# Mutating a minibinder against a Negativicutes nucleotidyltransferase domain-containing protein

The target is a nucleotidyltransferase domain-containing protein from Negativicutes, or possibly one domain of it.

Target sequence: MCTAAKLKIITAAVVKSVLLVSDKVEKIILFGSQARGDGTAESDIDILVVVDEPSEDIYDLKKLIWKHTNDISLQYDEVISLIMKSVSEYDRMRNTLFYENVAREGIELYGRAS

Starting binder sequence: DDEEELAALMQKFIRFYFLYEYFEKKAKTENDKEAKKESHILMDALFKLFQAILRVYKRIRRAQ

The predicted pose of the binder on its target:
């Protein structure tokens, strides 16, 4: 299990890296076992990034963010499982179990102010 | 065994990486929409393979 101090350092590094790559990030959310506090030694750090980009433009952004999160994973010996969705994709998921789990258990690491 | 699993995952990652490079280059130089679709599928697969590699690697290191 990732310690609270280690988790804080890693999530801060991920947020910084994501925001350096894109100025269209709507939210960044920690979810899954680390957000619930019931992770094991083998648990991933699950992060959702919602971006205000068309779905077809997301792949170039994924590639850049993937490079940074992989570096962080290697540095801290933790697996970062990053899911990226456009705002439109995320809105279409409103009635899915995934969305409801994120809404219930997610910890917002970053949110764009309106 | 974890070391055999790691080697197999790394071998698959390398194969998919060369296929990804081929289709990405073809998509850009020939404006080939099917090659672009293939490159995106392969990129998603490579991302998942890298995560699987990290999970096995972490398991090996922490067993020591």
């Amino acid at each position: 299990m990732c310690t609270a101090a280690k988790l804080k350092i890693i999530t801060a590094a991920v947020v910084k890296s994501v925001l350096l790559v894109s100025d269209k990030v709507e939210k960044i959310i920690l979810f899954g076992s680390q957000a619930r506090g019931d992770g094991t030694a083998e648990s991933d750090i699950d992060i959702l990034v919602v971006v205000d980009e068309p779905s077809e433009d997301i792949y170039d952004l994924k590639k850049l963010i993937w490079k940074h999160t992989n570096d962080i994973s290697l540095q801290y010996d933790e697996v970062i499982s990053l899911i990226m969705k456009s705002v439109s994709e995320y809105d279409r998921m409103r009635n899915t179990l995934f969305y409801e789990n994120v809404a219930r258990e997610g910890i917002e690491l970053y949110g764009r102010a309106s | 065994d974890d070391e055999e699993e790691l080697a197999a995952l790394m071998q698959k990652f390398i194969r998919f990486y060369f296929l990804y490079e081929y289709f990405e280059k073809k998509a850009k130089t020939e404006n080939d929409k099917e090659a672009k679709k293939e490159s995106h599928i392969l990129m998603d697969a490579l991302f998942k393979l890298f995560q699987a590699i990290l999970r096995v690697y972490k398991r090996i290191r922490r067993a020591q």

Every structure and outcome here comes from a model's prediction, not from an experiment.

## Step 1

Our model suggests that p.Phe50Leu/p.Leu54Lys/p.Lys58Thr hinders recognition of the target compared with the starting design, our first reference. All three positions lie on binder helix 2. Originally, Phe50 rests against target Asn70 and Leu54 against target Leu74, while Lys58 forms a salt bridge with target Glu78 and a hydrogen bond to the backbone of target Ala41. The variant cannot be placed reliably, perhaps because it puts a charge at a hydrophobic contact while removing one from an ion pair.

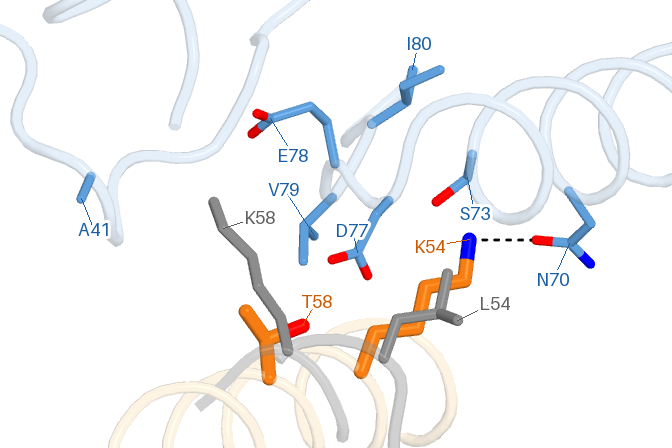
Binder p.Leu54Lys/p.Lys58Thr, with old side chains in gray, new ones in orange, and target residues including Ala41, Glu78 and Val79 in blue. Only one of the repeated predictions is pictured each time, with dashes for its possible hydrogen bonds; the text follows the consensus of the predictions, so the two can differ.

## Step 2

The p.Phe50Met/p.Leu54Phe variant is predicted to bind far less tightly than the reference. The binder side chains meeting target Asn70 and Leu74 stay hydrophobic, yet no dependable bound arrangement emerges. This suggests that shape matters here as well as hydrophobicity.

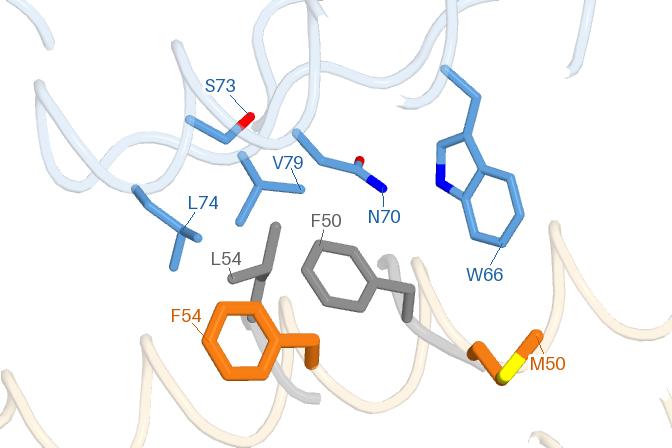
Binder p.Phe50Met/p.Leu54Phe, overlaid on the reference pose, near target Trp66, Asn70 and Leu74.

## Step 3

The predicted effect of p.His40Ser/p.Arg61Glu is that binding gets weaker. On helix 2 of the reference, His40 lies against target Tyr59 and Arg61 grazes target Asp77. The variant's placement is uncertain, but serine may be too small to cover the tyrosine ring, and glutamate could repel the aspartate.

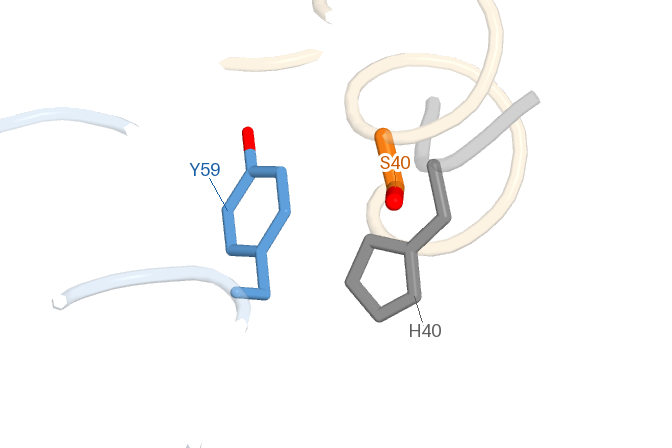
Binder p.His40Ser beside target Tyr59.

## Step 4

Note that p.Asp44Val/p.Phe47Leu is expected to weaken the complex. Binder Asp44, on helix 2, touches and hydrogen-bonds to target Tyr59 and pairs with target Lys62. Binder Phe47 sits against target Trp66 and Leu82. Valine cannot make the polar bonds and leucine offers less surface than phenylalanine. Either could matter, though there is no trustworthy structure of the variant to inspect.

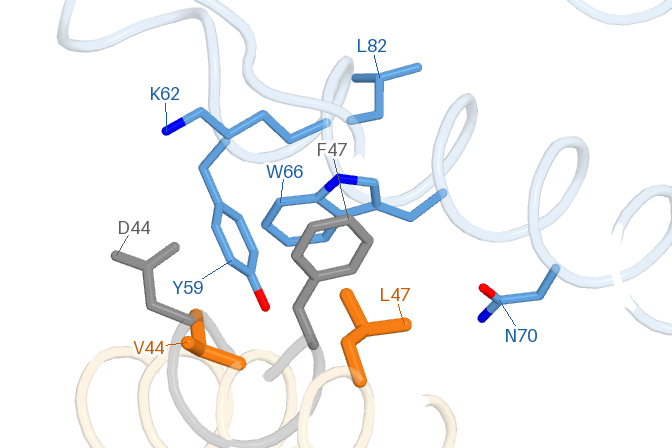
Binder p.Asp44Val/p.Phe47Leu with target Tyr59, Lys62, Trp66 and Leu82.

## Step 5

Our model suggests that p.Phe47Met/p.Gln51Ala/p.Tyr57Arg enhances recognition, and this variant becomes the reference. Binder Met47 keeps the contact with target Trp66 and trades target Leu82 for Lys62. Binder Gln51 skims the target from Val79 to Leu82, whereas its replacement brushes only Val79. Binder position 57, previously without a stable partner, gains a salt bridge to target Asp77.

Nearby, binder Met43 shifts from target Lys62 to Trp66, binder Arg62 gains an ion pair with target Glu42, and binder Asp44 loses its hydrogen bond to target Tyr59. Flexible methionine and small alanine may let helix 2 settle better, but no single mutation can take the credit.

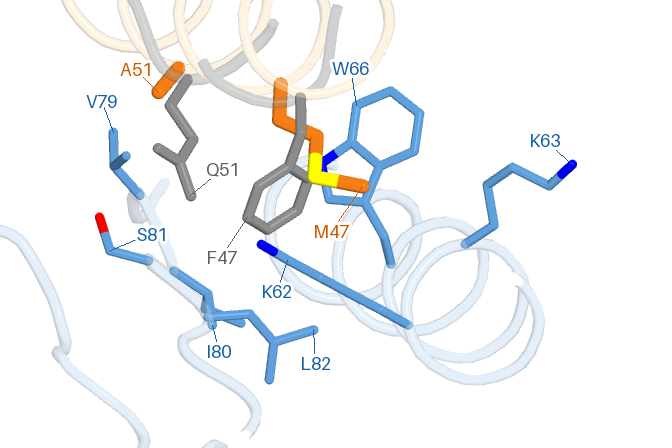
Binder p.Phe47Met/p.Gln51Ala facing target Lys62, Trp66 and Val79 through Leu82.

## Step 6

The p.Ala51Leu/p.Arg57Asp variant should, by prediction, bind less tightly than the new reference. Binder Leu51 reaches target Val79 and Ser81, but binder Leu54 leaves target Leu74, and position 57 loses its salt bridge to target Asp77. Extra bulk at 51 may displace the helix, and an aspartate probably suits this acidic neighborhood poorly.

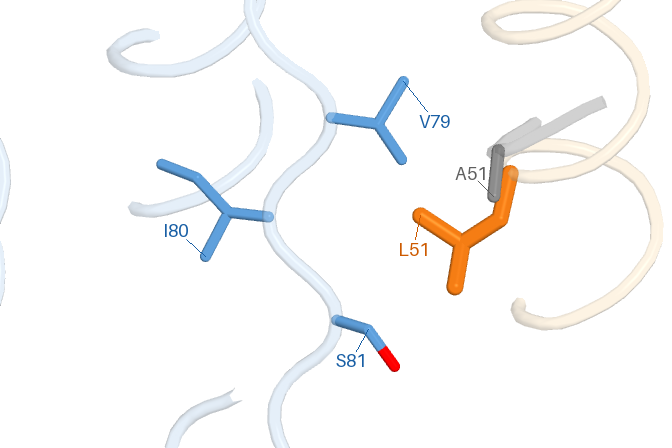
Binder p.Ala51Leu next to target Val79, Ile80 and Ser81.

## Step 7

The expected effect of p.Leu46Tyr/p.Ala51Lys is weaker binding. Binder position 46, on helix 2, loses its faint contact with target Trp66. Binder Lys51 lies against target Val79 and hydrogen-bonds to Ser81, but binder Tyr20, Met47 and Phe50 lose contacts with target Lys63, Lys62 and Trp66, respectively. Again, a larger residue at 51 may gain local contacts at the expense of the wider fit.

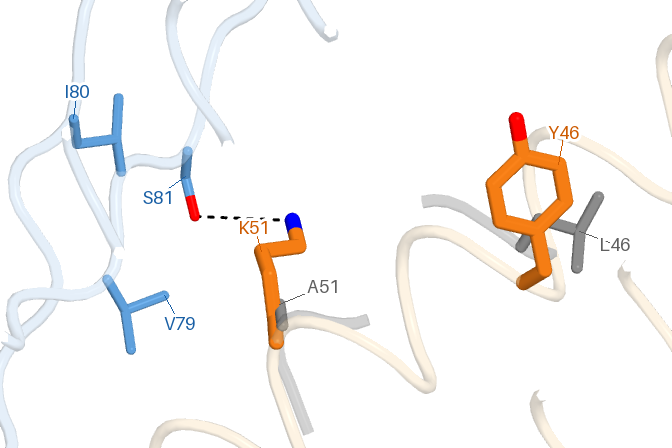
Binder p.Leu46Tyr/p.Ala51Lys with target Val79, Ile80 and Ser81.

## Step 8

Note that p.Glu24Gln/p.Asp44Tyr is expected to leave the strength of the complex about unchanged, so the reference stays. Binder Glu24, on helix 1, pairs with target Lys63 but sits near the like-charged target Asp60. Neutral glutamine gives up both attraction and repulsion, only grazing Lys63. Binder Tyr44 replaces a salt bridge to target Lys62 with packing against target Tyr59. These gains and losses may cancel.

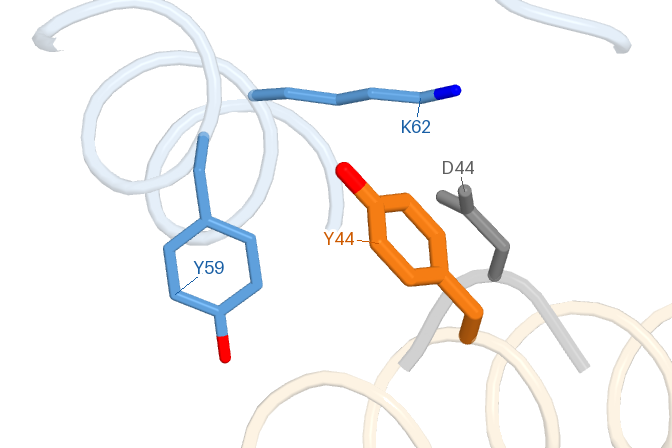
Binder p.Asp44Tyr beside target Tyr59 and Lys62.

## Step 9

Our model suggests that p.Phe50Arg/p.Arg55His severely hinders recognition. Binder position 50 keeps target Trp66 but loses Asn70. Further along helix 2, Arg55 forms a salt bridge with the target's Asp44, whereas His55 merely leans on target Glu42. Histidine is shorter and mostly neutral, so the lost ion pair is a plausible cost, as is replacing a packed aromatic ring with a charge.

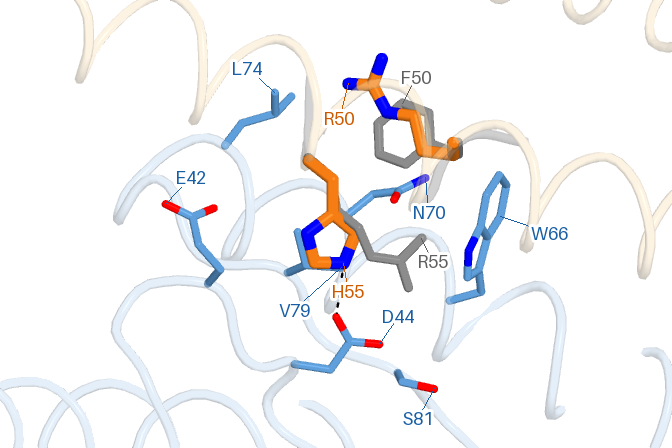
Binder p.Phe50Arg/p.Arg55His among target Glu42, Asp44, Trp66 and Asn70.

## Step 10

The p.Arg55Tyr/p.Arg59Asn/p.Arg62Asp variant is predicted to bind much less tightly than the reference. Binder position 55 again swaps its bridge to target Asp44 for packing against target Glu42, and binder position 62 loses its bridge to that glutamate. Neither residue at binder position 59 has a lasting contact. Although binder Leu54 gains target Ser73 and Val79, this apparently cannot offset stripping positive charge from the end of helix 2, which faces acidic loops.

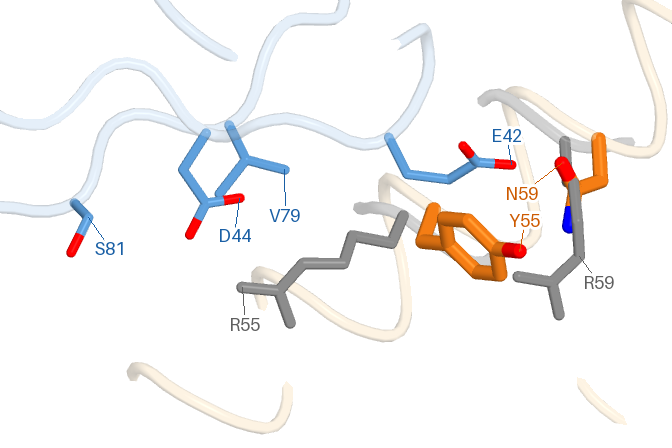
Binder p.Arg55Tyr/p.Arg59Asn near target Glu42, Asp44 and Val79.

## Step 11

The predicted effect of p.Leu54Phe/p.Lys58Asn is that binding gets far weaker. In the reference, binder Leu54 meets target Leu74, and binder Lys58 engages target Ala41, Asp77 and Glu78. The variant finds no convincing pose. Asparagine lacks lysine's reach and charge, and phenylalanine at 54 has now appeared in two large setbacks, so its ring may be too bulky.

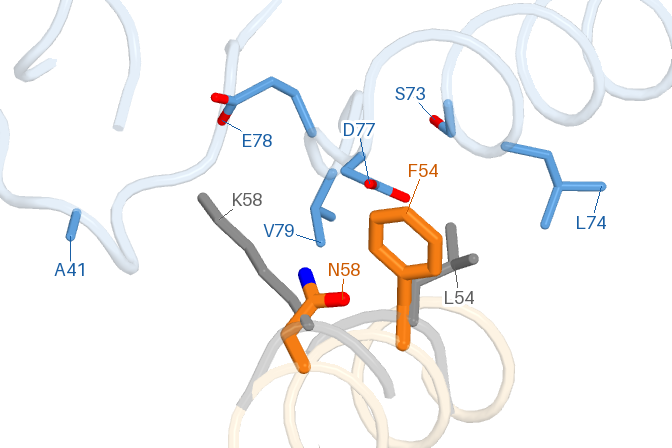
Binder p.Leu54Phe/p.Lys58Asn with target Ala41, Leu74, Asp77 and Glu78.

## Step 12

Note that p.His40Leu/p.Lys58Asp/p.Arg59Asn is expected to weaken the complex greatly. The mutations replace the binder's ring against target Tyr59, reverse the charge facing target Asp77 and Glu78, and remove an unpaired arginine. Repulsion from the acidic loop is a reasonable inference, though the modelled complex is too uncertain to show it.

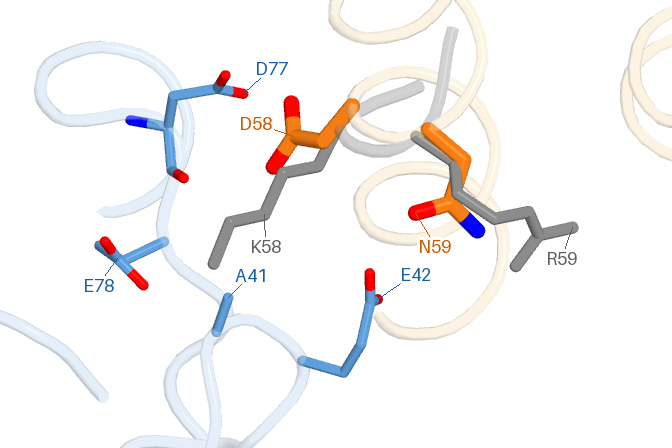
Binder p.Lys58Asp/p.Arg59Asn, overlaid on the reference pose, near target Ala41, Glu42, Asp77 and Glu78.

## Step 13

Our model suggests that p.Arg57Tyr/p.Lys58Leu has little effect on recognition, and the reference is kept. These binder positions lose their salt bridges to target Asp77 and Glu78, but Leu58 still lies against both residues. Binder Asp44 and Arg62 gain hydrogen bonds to target Tyr59 and the Ala41 backbone, respectively, and binder Met47 reaches target Leu82, which may compensate. A positive charge at 58 therefore seems dispensable in this setting.

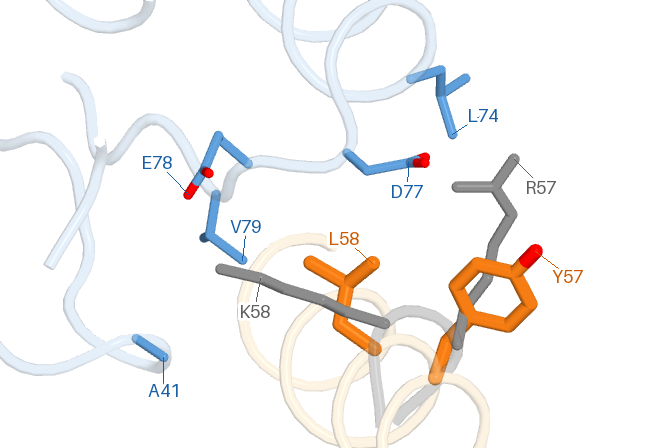
Binder p.Arg57Tyr/p.Lys58Leu beside target Leu74, Asp77 and Glu78.

## Step 14

The p.Met43Val/p.Leu46Ala/p.Phe50Val variant is expected to bind less tightly than the reference. Binder Val43 keeps target Tyr59 and Lys63 but loses Trp66, while binder Val50 keeps target Trp66 but loses Asn70. Binder position 46 still only brushes that tryptophan. Valine is short and favors helices less than the residues it replaces, which may outweigh contacts gained by binder Asp44 and Leu54.

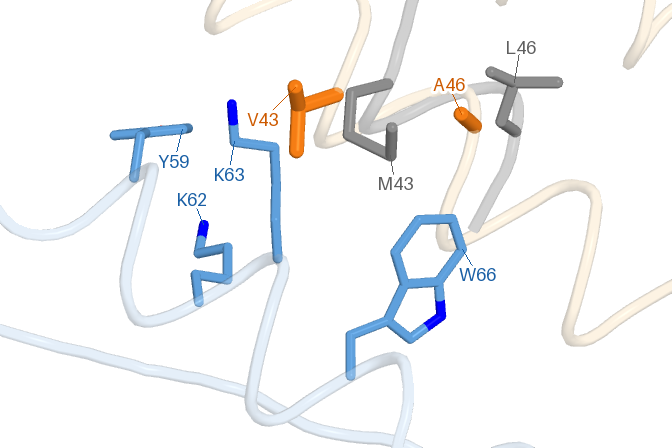
Binder p.Met43Val/p.Leu46Ala facing target Tyr59, Lys62, Lys63 and Trp66.

## Step 15

The predicted effect of p.Glu24Gln/p.Arg57Tyr is that binding gets stronger, making this variant the reference. Neither new side chain has a stable target contact, so their predecessors' salt bridges to target Lys63 and Asp77 disappear, along with the like-charge encounter at target Asp60. Binder Met43 regains target Lys62, and binder Asp44 regains its packing and hydrogen bond with target Tyr59, although binder Tyr20 and Arg62 lose their bonds to target Lys63 and Glu42.

Relief of repulsion may contribute. Each mutation has also appeared in a neutral pair, in steps 8 and 13, where its companion could have masked a benefit.

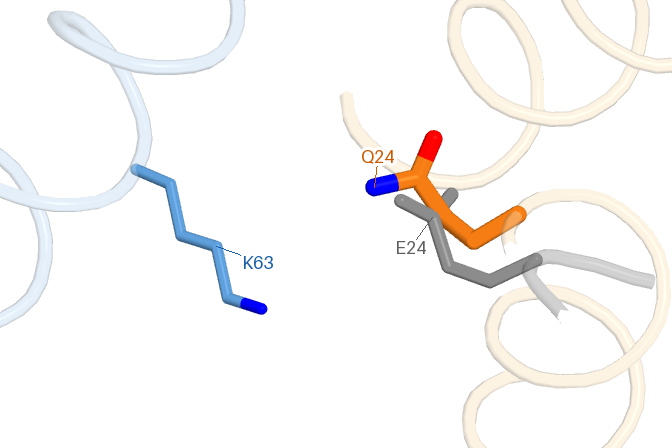
Binder p.Glu24Gln near target Lys63.

## Step 16

Note that p.Asp44Trp/p.Arg61Trp is expected to weaken the complex sharply. In the reference, binder Asp44 engages target Tyr59 and Lys62, and binder Arg61 pairs with target Asp77. Tryptophan can preserve neither salt bridge, and the variant has no reliable placement. Since tyrosine at 44 is tolerated in step 8, tryptophan's greater bulk or the change at 61 may be responsible.

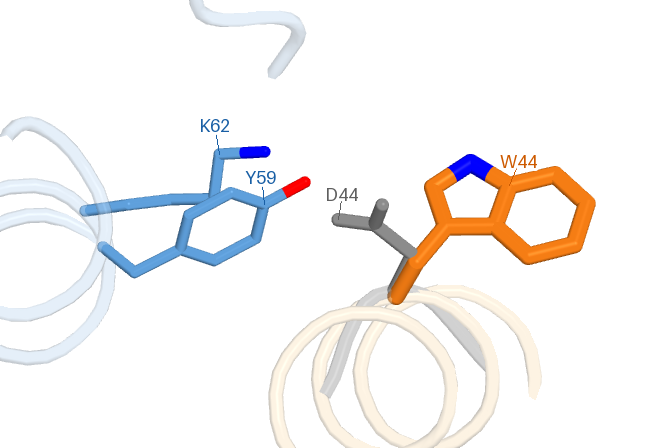
Binder p.Asp44Trp, overlaid on the reference pose, beside target Tyr59 and Lys62.

## Step 17

Our model suggests that p.Glu21Asn/p.Met43Ile hinders recognition. Binder position 21, on helix 1, loses a marginal contact with target Lys63. Binder Met43 spans target Tyr59, Lys62 and Lys63, whereas isoleucine reaches only Lys63, and binder Asp44 also lets go of target Tyr59. Despite new contacts from binder Tyr20 and Leu46, the result echoes step 14: position 43 seems to prefer a long, unbranched side chain.

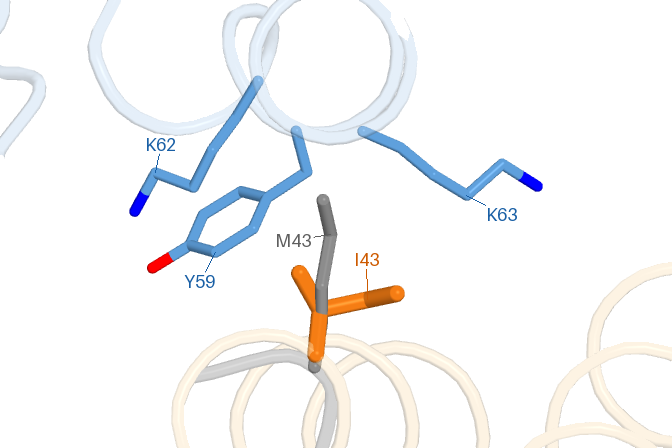
Binder p.Met43Ile with target Tyr59, Lys62 and Lys63.

## Step 18

The p.Phe50Glu/p.Arg55Thr variant is predicted to bind far less tightly than the reference. Binder Phe50 covers target Trp66 and Asn70, and binder Arg55 pairs with target Asp44 while resting on Val79. The variant's contacts cannot be read with confidence, but glutamate is probably a poor substitute for a nonpolar ring, and threonine has neither arginine's length nor its charge.

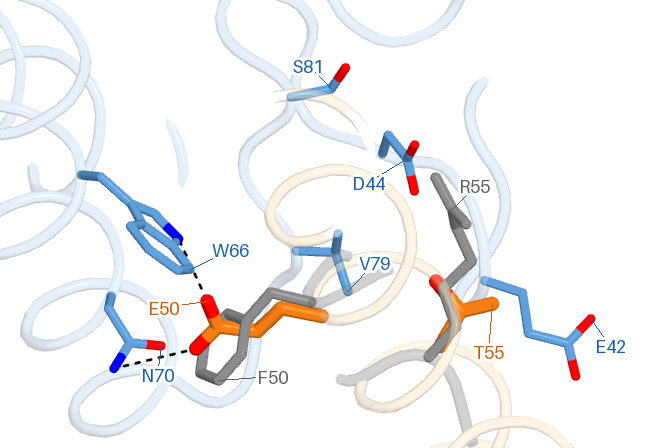
Binder p.Phe50Glu/p.Arg55Thr among target Asp44, Trp66, Asn70 and Val79.

## Step 19

The expected effect of p.Phe18Asp/p.Leu46Ala is stronger binding, and the variant becomes the reference. Binder position 18, on helix 1, has no persistent target contact before or after, and position 46 loses its light touch on target Trp66. The gains arise elsewhere, as binder Tyr17 and Gln24 form hydrogen bonds to target Lys63 and Asp60, respectively. Helix 1 may settle differently, but the mutated residues' own contacts do not explain the result.

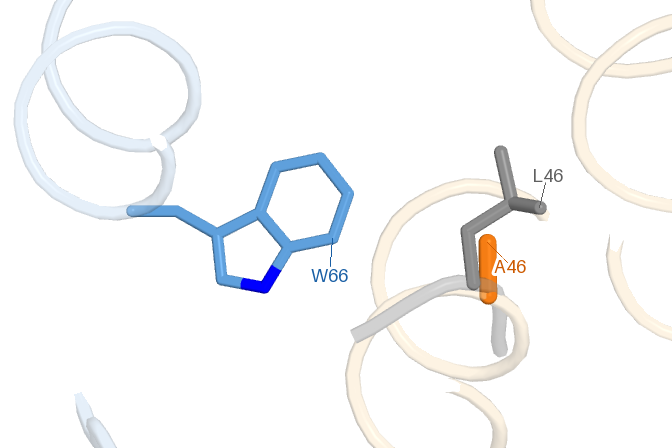
Binder p.Leu46Ala beside target Trp66.

## The resulting design

The best design overall comes from step 19 and carries p.Phe18Asp/p.Glu24Gln/p.Leu46Ala/p.Phe47Met/p.Gln51Ala, with position 57 back at its original tyrosine. It is predicted to bind far better than the starting design, and its interface is modelled with confidence.

Final binder sequence: DDEEELAALMQKFIRFYDLYEYFQKKAKTENDKEAKKESHILMDAAMKLFAAILRVYKRIRRAQ

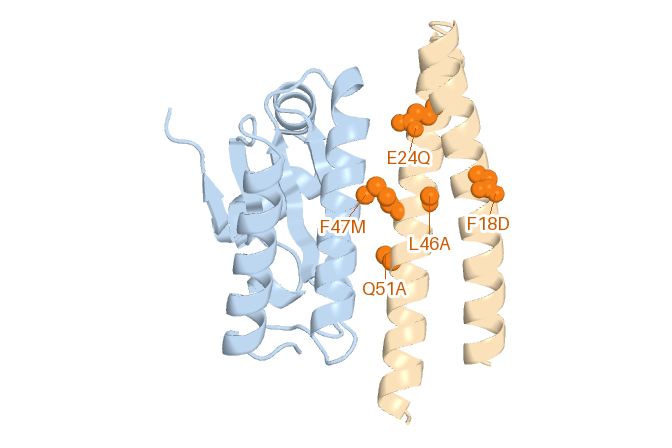
The whole final complex, with the target in pale blue, the binder in pale orange, and side chains that differ from the start as orange spheres.

## What this target wants from a binder

The predictions favor a hydrophobic stripe along binder helix 2: flexible methionines at 43 and 47, phenylalanine at 50 and leucine at 54. Together these follow the target helix from Tyr59 through Trp66 to Leu74. Beside them, small alanine is favored at binder position 51, and binder Asp44 pairs with target Lys62, although tyrosine can be tolerated there.

Toward the end of helix 2, the predictions favor long, positive side chains. Binder Arg55, Lys58, Arg61 and Arg62 meet the acidic loops bearing target Asp44, Asp77 and Glu78, with leucine a tolerated alternative at 58. On binder helix 1, Phe13, Tyr17 and Tyr20 cover target Trp66 and Lys63, while neutral Gln24 and positive Lys28 complement target Asp60.

The predictions argue against beta-branched residues at binder position 43, tryptophan at 44, replacing Phe50, enlarging 51, phenylalanine or lysine at 54, losing Arg55, and acidic residues facing the acidic loops. Because every step combines mutations, each of these single-position preferences remains an inference.